Researcher: The target is a PRD domain-containing protein from Pasteurellaceae, possibly just one domain of it: MQRFEILYQAKMIDKPVLHLISQLRQQLLQSGIDCKMSQVEMLLTHLAMALMRIRQNNIETVGLDAQSMQEIQSSEVYPQLLAYHHNMLALIQAEFPDLVIPESENSYLIANWYSLSLIRADCFKPIVLS
The binder to start from is a nanobody of 126 residues: QVQLVESGGGLVQAGGSLRLSCAASGNIFDFNDMGWYRQTPGSQRELVATIGMWDPLYAGNTNYVDSVKGRFTISGDNAKNTVYLQMSSLKPEDTAVYYCNLVKHRAFGLFPREYWGQGTQVTVSS

Predicted structure:
Amino acid sequence: MQRFEILYQAKMIDKPVLHLISQLRQQLLQSGIDCKMSQVEMLLTHLAMALMRIRQNNIETVGLDAQSMQEIQSSEVYPQLLAYHHNMLALIQAEFPDLVIPESENSYLIANWYSLSLIRADCFKPIVLS
Amino acid sequence: QVQLVESGGGLVQAGGSLRLSCAASGNIFDFNDMGWYRQTPGSQRELVATIGMWDPLYAGNTNYVDSVKGRFTISGDNAKNTVYLQMSSLKPEDTAVYYCNLVKHRAFGLFPREYWGQGTQVTVSS
């Protein structure tokens, strides 16, 4: 959280975004993801900065290309990746009820989960049902 | 869409100094590396220096081609999305068009997309 307090004090993120990041960090810890990993800190940092951009109507208009999305969607980690992503979207909706995440921005948020999965595939494996 | 605008080129005597600037605009709060390349007529563009610009708090790692080590310094201002190349002890062989480059990793370390500036002329007279 120290990084995000610094971003808040520097006015690069605001209090609602800081609160959302804190909640997501806690959920990731409960899922066994070490939030001190540089990859996790960068995922959370990019989410925080993306939320500030989107709320300021500075929207990325071109998302991931179809080939890149196909790589992500065909990955064995995609079902669990999507579960993390949907939980994150739920936190965003709770904090910002009127905010719409454009599909172009949504694709980059999904890609950030995919990037994390390449380092911590063990956290993205399907739950074994037996 | 990213646009890169170089400035700071010009004519300088050997042994002199110049500072190049490259301002990136557009949607650039993604995972970016930035850098400088140079090209003389009839040759391929060669790398000069690179810097990671993807962390809003900390400048990333820098790399230099051997021929400029100790003479050129790349630095970044993440708040302005601007990279600088401080060129010192300039030699006639540094004469080239200098191009700003941005590699947009559309996820951290993945799915790169490359953008180039229009170039700025640096001429070092003997």
């Amino acid at each position: 959280m120290q990084r995000f307090e610094i971003l808040y004090q520097a006015k690069m993120i605001d209090k609602p975004v800081l609160h959302l990041i804190s909640q997501l960090r806690q959920q990731l810890l409960q899922s066994g993801i070490d939030c001190k990993m540089s990859q996790v800190e960068m995922l959370l940092t990019h989410l925080a900065m993306a939320l500030m951009r989107i709320r300021q109507n500075n929207i990325e208009t071109v998302g991931l290309d179809a080939q890149s999305m196909q790589e992500i969607q065909s990955s064995e980690v995609y079902p669990q990746l999507l579960a993390y992503h949907h939980n994150m979207l739920a936190l965003i909706q709770a904090e910002f009820p009127d905010l719409v995440i454009p599909e172009s921005e949504n694709s980059y948020l999904i890609a950030n989960w995919y990037s994390l999965s390449l380092i911590r595939a063990d956290c993205f494996k399907p739950i074994v049902l037996s | 869409q990213v646009q890169l605008v170089e400035s700071g080129g010009g004519l300088v005597q050997a042994g002199g100094s110049l500072r190049l600037s490259c301002a990136a605009s557009g949607n650039i709060f993604d995972f970016n590396d930035m850098g400088w390349y140079r090209q003389t007529p009839g040759s391929q563009r060669e790398l000069v220096a690179t810097i990671g610009m993807w962390d809003p708090l900390y400048a990333g790692n820098t790399n230099y081609v051997d021929s400029v080590k100790g003479r050129f310094t790349i630095s970044g201002d993440n708040a302005k999305n601007t990279v600088y190349l401080q060129m010192s002890s300039l030699k006639p062989e540094d004469t080239a068009v200098y191009y700003c480059n941005l590699v947009k990793h559309r996820a951290f370390g993945l799915f790169p997309r490359e953008y180039w500036g229009q170039g700025t002329q640096v001429t070092v007279s003997s």
Where does the nanobody sit, and how is each change judged?

Modeller: It sits mostly on target helices, over a surface that mixes greasy residues (L7, M42, M49, L118) with charged ones (R3, R53, E71). Loop residues E60, L64 and D65 line one edge. All three CDRs take part. In CDR1, F31 packs against H46. In CDR2, D55 pairs with R3 and L57 lies against R3, I6 and L7. In CDR3, K104 pairs with E60, R106 pairs with D65, and F108, L110 and F111 cover greasy ground. Numbering runs straight along each chain, not in an antibody scheme. Everything here is computed, not measured: the poses are modelled, and each verdict on binding comes from how a structure prediction model scores that variant's interface. Each design is compared with the reference, the best one so far.

Researcher: Begin with L57 in CDR2. What does L57K do?

Modeller: Predicted affinity is much lower, so the starting design stays the reference. L57 packs on the target's R3, I6 and L7. With K57 the model no longer settles on a pose it trusts, so no new contacts can be read. A likely reason is that a charged chain is a poor replacement for a greasy one beside I6 and L7.

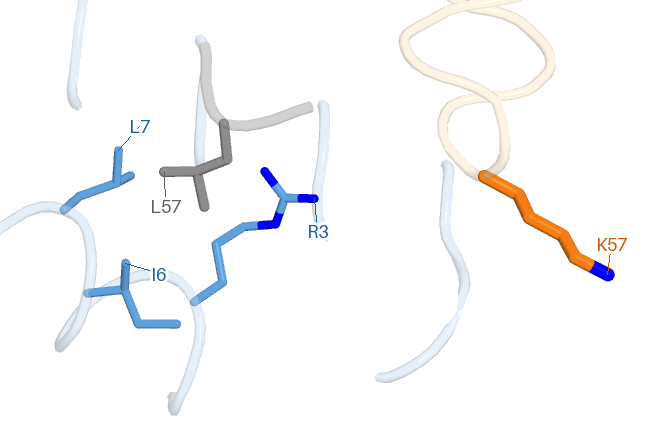
Close-up of L57K laid onto the earlier design's pose, with the old side chain in gray, the new one in orange and target residues R3, I6 and L7 in blue. Here and below, any dashes link polar atoms that lie close in one sampled model; the discussion ignores those that don't recur across predictions.

Researcher: Now CDR1. N27 rests against the target's E60. What about N27Y?

Modeller: This design is predicted to bind better, and it becomes the reference. The contacts don't show why. Y27 has no lasting contact with the target, and even the old touch on E60 is gone. The one gain is elsewhere, where the binder's A107 now packs on N112.

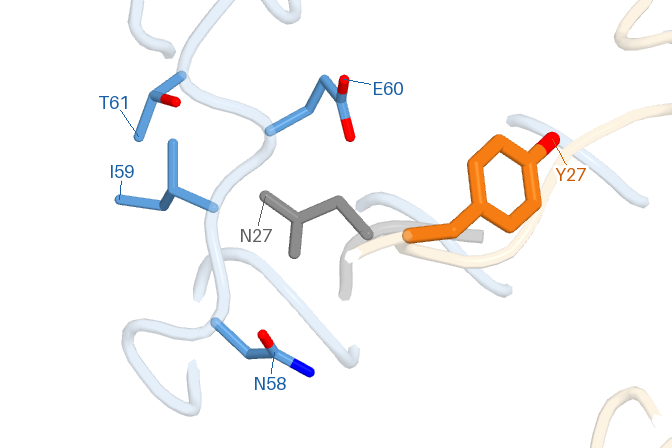
Close-up of N27Y with target residues N58, I59, E60 and T61.

Researcher: Back to position 57, this time with a negative charge: L57E. Could it pair with R3?

Modeller: The model shows no such pairing, and predicted binding is much weaker. The reference stands. Once more the pose is too uncertain to read. Lysine and glutamate carry opposite charges and both fail here, which suggests that the trouble is losing the greasy side chain, whatever the sign of the charge.

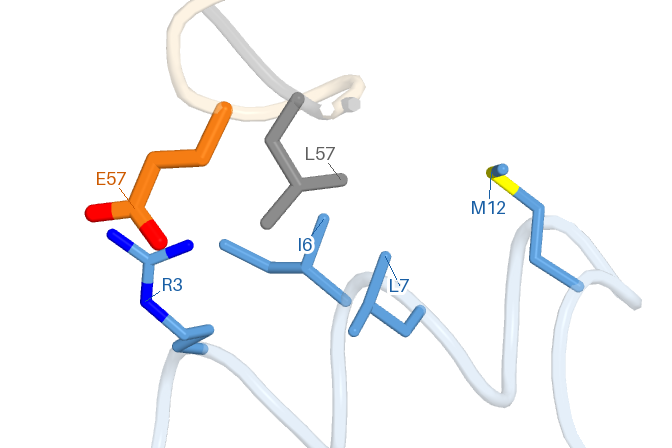
Close-up of L57E with target residues R3, I6, L7 and M12.

Researcher: In the reference, F31 of CDR1 packs on M42, H46 and N112. What happens with F31Q?

Modeller: A predicted loss, though not among the largest, and the mutation is not kept. Q31 makes a hydrogen bond to N112 but gives up the packing on M42 and H46. A107 also loses its contact with N112. It seems that one polar contact doesn't make up for the aromatic ring.

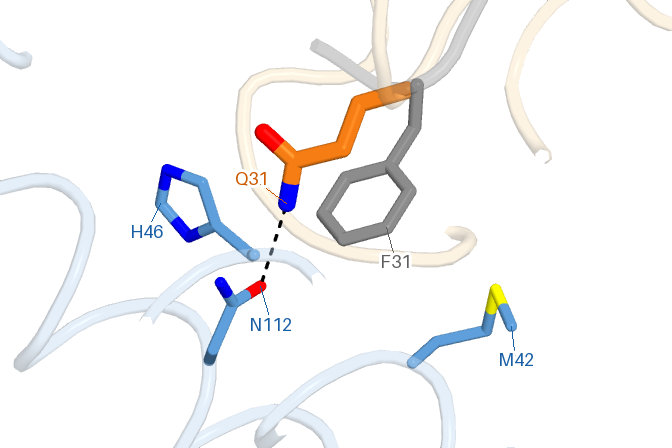
Close-up of F31Q with target residues M42, H46 and N112.

Researcher: Next, four mutations together: I28L, F31I and W54V, plus R106D in CDR3. R106 packs on L64 and the target's Y108, and pairs with D65.

Modeller: Together they are predicted to bind much worse, so none is carried forward. The whole pose shifts. L28 gains a contact with N58, and D106 a hydrogen bond to S115. Against that, I31 keeps only H46, V54 loses M42, and the salt bridge to D65 is gone. Putting an aspartate where an arginine faced D65 probably hurts, but the four effects can't be separated.

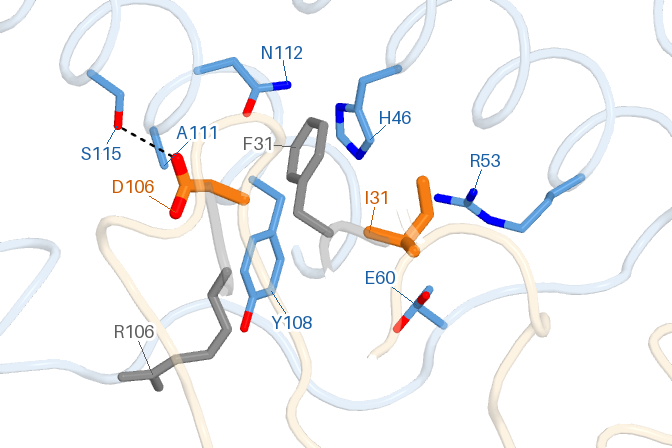
Close-up of R106D and F31I with target residues H46, R53, E60, Y108, A111, N112 and S115.

Researcher: Another group: M53S and L57I in CDR2, with R106L and F108Y in CDR3. That also removes the arginine facing D65.

Modeller: Predicted affinity is higher even so, and all four mutations enter the reference. L106 packs on E60 and the target's Y108, while its backbone hydrogen-bonds to H46 and N112. I57 still packs on R3 and L7. Y108 keeps the contacts F108 had: Q39 and M42, plus backbone hydrogen bonds to N112 and S115. S53, like M53, has no lasting contact. In CDR1, D30 and F31 both gain packing on M49. The new contacts around L106 may help, but nothing here isolates one mutation as the cause.

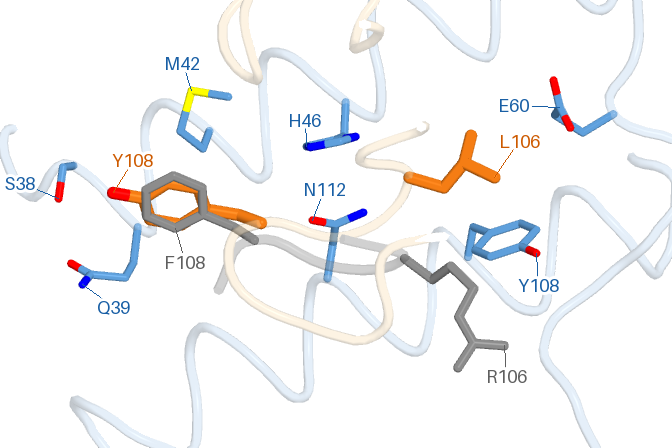
Close-up of F108Y and R106L with target residues S38, Q39, M42, H46, E60, Y108 and N112.

Researcher: From that reference, try D30W, F31Q, L106S and L110Y. D30 now pairs with the target's R53, and L110 packs on Y114, S115 and L118.

Modeller: Predicted binding is far weaker, and the reference is unchanged. The model finds no pose it trusts, so the fate of each contact is unknown. F31Q already cost something on its own in an earlier background, but how much each mutation contributes here stays open.

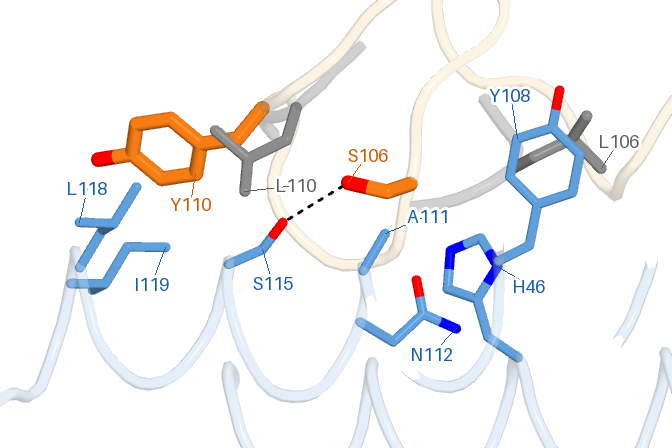
Close-up of L110Y and L106S with target residues H46, Y108, A111, N112, S115, L118 and I119.

Researcher: What about F31D with M34W, W54F and H105R? F31 now touches M42, T45, H46 and M49, W54 packs on M42, and H105 only grazes H46.

Modeller: That gives a large predicted loss, again without a dependable pose, and the reference holds. M34 had no lasting contact with the target to lose. An acid among F31's mostly greasy neighbours is a plausible culprit, but this group alone can't show it.

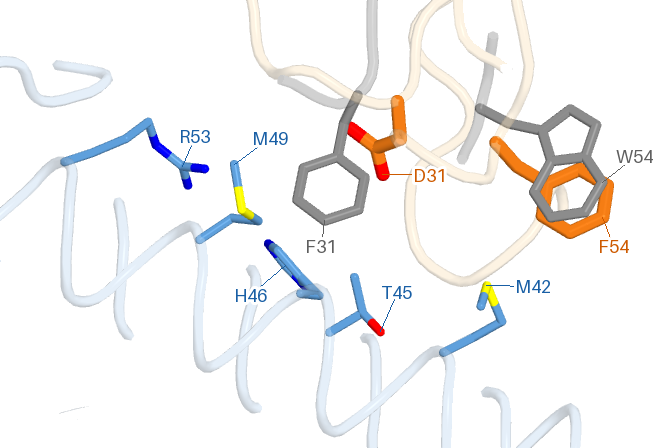
Close-up of F31D and W54F with target residues M42, T45, H46, M49 and R53.

Researcher: Then test F31D by itself.

Modeller: On its own it is still predicted to bind much worse, so F31 stays. This time the pose can be read: D31 only brushes H46 and R53, and the packing on M42, T45 and M49 is gone. Being near the positive R53 doesn't rescue it. A short, charged chain appears unable to fill the space the ring held.

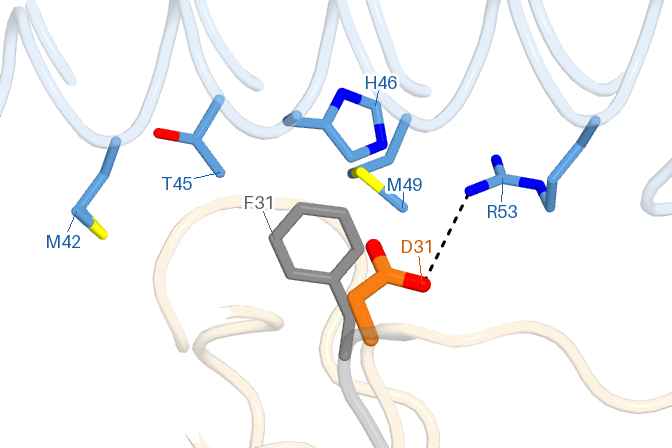
Close-up of F31D with target residues M42, T45, H46, M49 and R53.

Researcher: D55 in CDR2 forms a salt bridge with the target's R3. What if D55A removes it?

Modeller: Predicted affinity drops sharply, and the mutation is dropped. A55 has no lasting contact with the target. Its neighbours shift too: P56 trades T45 for M12, and I57 loses R3. The simplest reading is that alanine has no charge to offer R3.

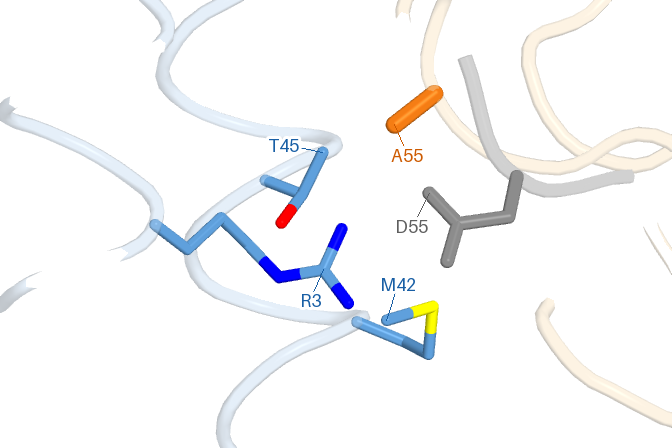
Close-up of D55A with target residues R3, M42 and T45.

Researcher: Now F31Y, D55S, L106H and Y108F together. The last one restores the phenylalanine of the starting design.

Modeller: The group is predicted to bind much worse, and the reference stays put. The pose isn't reliable enough to compare contacts. D55S removes the charge that faces R3, which probably contributes, but F31Y, L106H and Y108F can't be judged from this result.

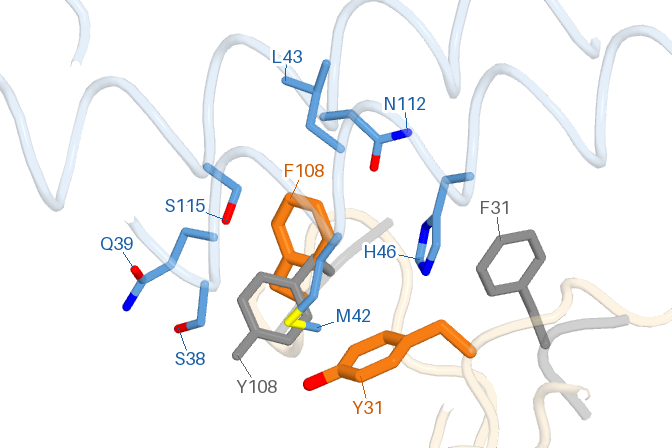
Close-up of Y108F and F31Y with target residues S38, Q39, M42, L43, H46, N112 and S115.

Researcher: And D30V, W54D, D55W and L106W?

Modeller: Another large predicted loss with no trustworthy pose, so nothing is adopted. This group takes the negative charges away from D30, which pairs with R53, and D55, which pairs with R3, and it places a new one at position 54, near M42. Losing the partner for R3 fits what D55A showed. The other shares are unknown.

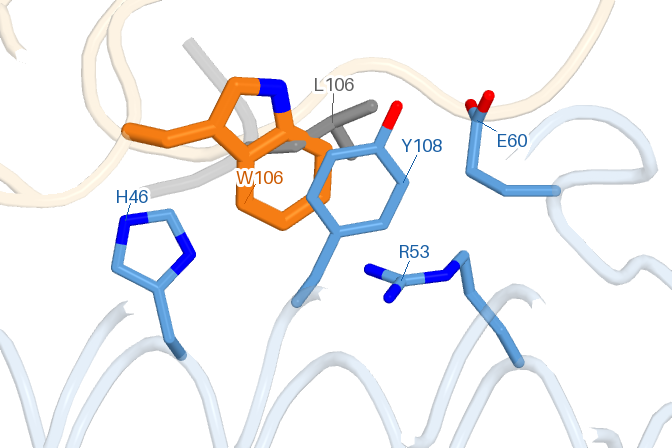
Close-up of L106W with target residues H46, R53, E60 and Y108.

Researcher: D55T alone keeps a polar side chain at that position. Is that enough?

Modeller: Not in the model: predicted binding is weaker, though the drop is smaller than with D55A. The reference is kept. T55 makes no lasting contact, and the salt bridge to R3 is lost. P56 picks up L7 and M12 but leaves T45, while I57 loses L7. It seems that polarity without a charge doesn't replace the aspartate.

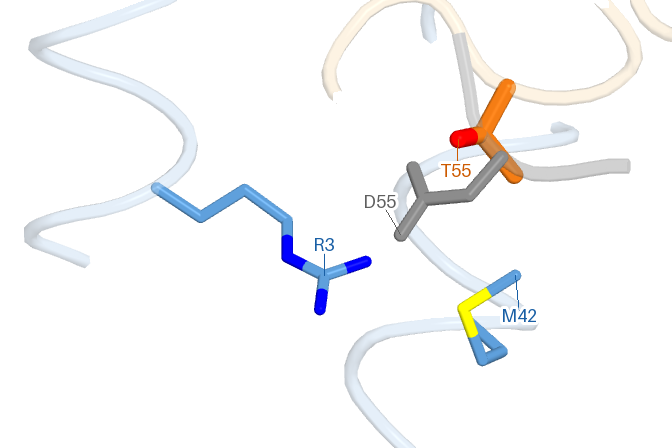
Close-up of D55T with target residues R3 and M42.

Researcher: In CDR3, the binder's Y108 packs on Q39 and M42, and its backbone bonds to N112 and S115. What does Y108R do?

Modeller: It brings a severe predicted loss, and Y108 remains. R108 gains a hydrogen bond to S38 and still packs on M42, but it loses Q39 and the backbone bond to N112. The neighbouring L106 also loses its backbone bond to H46. A charged chain probably suits this spot less well than an aromatic one.

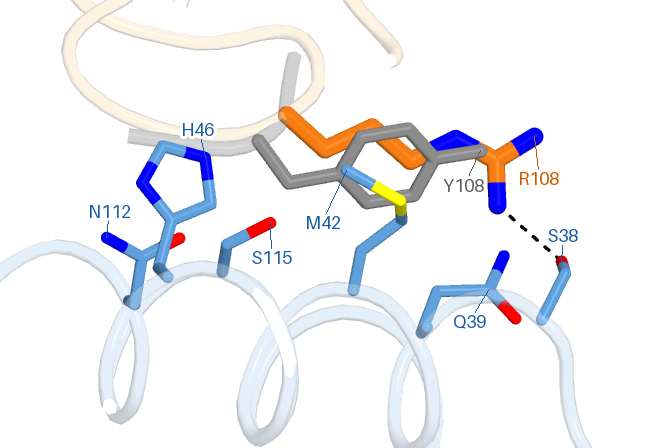
Close-up of Y108R with target residues S38, Q39, M42, H46, N112 and S115.

Researcher: R113, at the end of CDR3, hydrogen-bonds to the target's Y108. Does R113K keep the positive charge and the binding?

Modeller: Predicted affinity is essentially unchanged, so the mutation isn't adopted. K113 has no lasting contact with the target, yet the prediction hardly moves. That suggests the hydrogen bond from R113 adds little in this model.

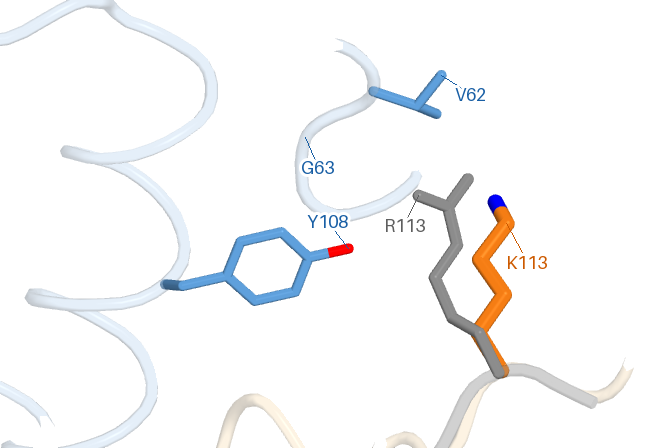
Close-up of R113K with target residues V62, G63 and Y108.

Researcher: A greasier group next: F31M, D55L, L106F and A107I. A107 packs on A111.

Modeller: It is predicted to bind far worse, and the reference survives. No contacts can be read, because the pose isn't dependable. D55L removes the charge opposite R3, a likely part of the problem. Whether M31, F106 or I107 would be tolerated alone is not answered.

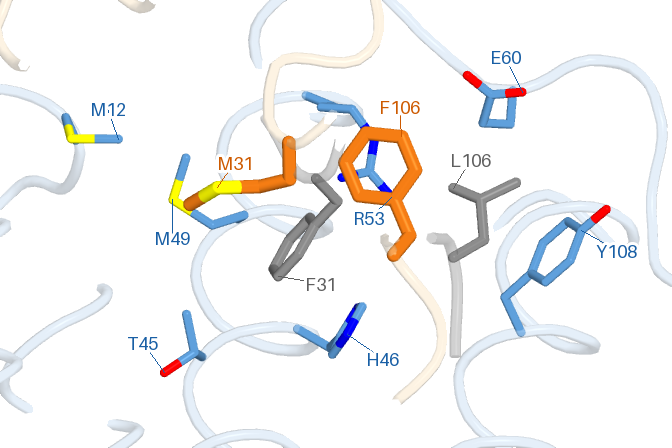
Close-up of L106F and F31M laid onto the earlier design's pose, with target residues M12, T45, H46, M49, R53, E60 and Y108.

Researcher: W54 in CDR2 packs on the target's M42. How does W54Y fare?

Modeller: A predicted gain, and Y54 joins the reference. Y54 itself barely reaches M42, but D55 next door now packs there while holding its salt bridge with R3. The smaller ring may leave room for that, though the contacts give only a partial explanation.

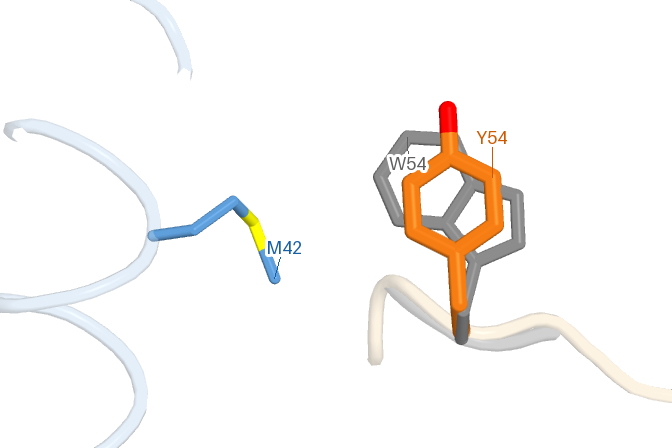
Close-up of W54Y with target residue M42.

Researcher: Last, D30T, F31L, H105Q and Y108P in one design.

Modeller: Predicted binding is much weaker, and the reference remains as it was. With no reliable pose, the damage can't be traced to a contact. Y108P removes an aromatic ring that packs on Q39 and M42, which may matter, but the four mutations were never separated.

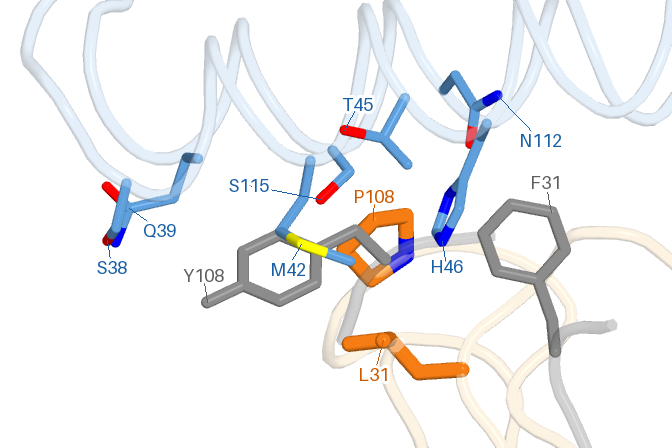
Close-up of Y108P and F31L with target residues S38, Q39, M42, T45, H46, N112 and S115.

Researcher: So which design ends up best?

Modeller: The one completed by W54Y. It carries N27Y, M53S, W54Y, L57I, R106L and F108Y, and its predicted affinity is far higher than the starting design's: QVQLVESGGGLVQAGGSLRLSCAASGYIFDFNDMGWYRQTPGSQRELVATIGSYDPIYAGNTNYVDSVKGRFTISGDNAKNTVYLQMSSLKPEDTAVYYCNLVKHLAYGLFPREYWGQGTQVTVSS

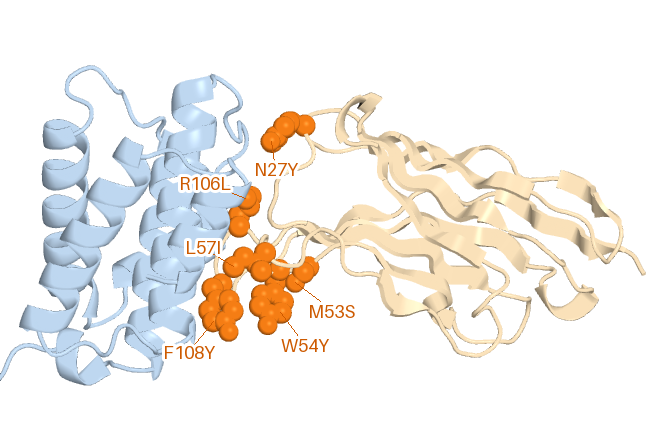
The whole final complex, with the target in pale blue, the binder in pale orange and the side chains that differ from the start as orange spheres.

Researcher: What does this target want from a binder, then?

Modeller: The predictions favor an aspartate at 55 to pair with R3; alanine and threonine there both cost predicted affinity. At 57 they favor a greasy chain against R3 and L7. Leucine and isoleucine both appear in leading designs, while lysine and glutamate fail. At 31 they favor phenylalanine, packed among T45, H46 and M49. Glutamine is worse and aspartate much worse, and other replacements were tried only in groups.

At 108 an aromatic ring over Q39 and M42 looks best. Phenylalanine and tyrosine both appear in leading designs, arginine does badly, and which ring is better remains unsettled. Leucine at 106 came in with a successful group, so its own credit is uncertain. Tyrosine helps at 54 and at 27, the latter for reasons the contacts don't show. Position 113 tolerates lysine.

K104, paired with E60, and F111, packed in a greasy patch around L64 and I72, stay in place throughout but were never tested. L110, against Y114 and L118, was changed only within a failed group. What the predictions advise against is putting charge at 31, 57 or 108, or taking it away at 55.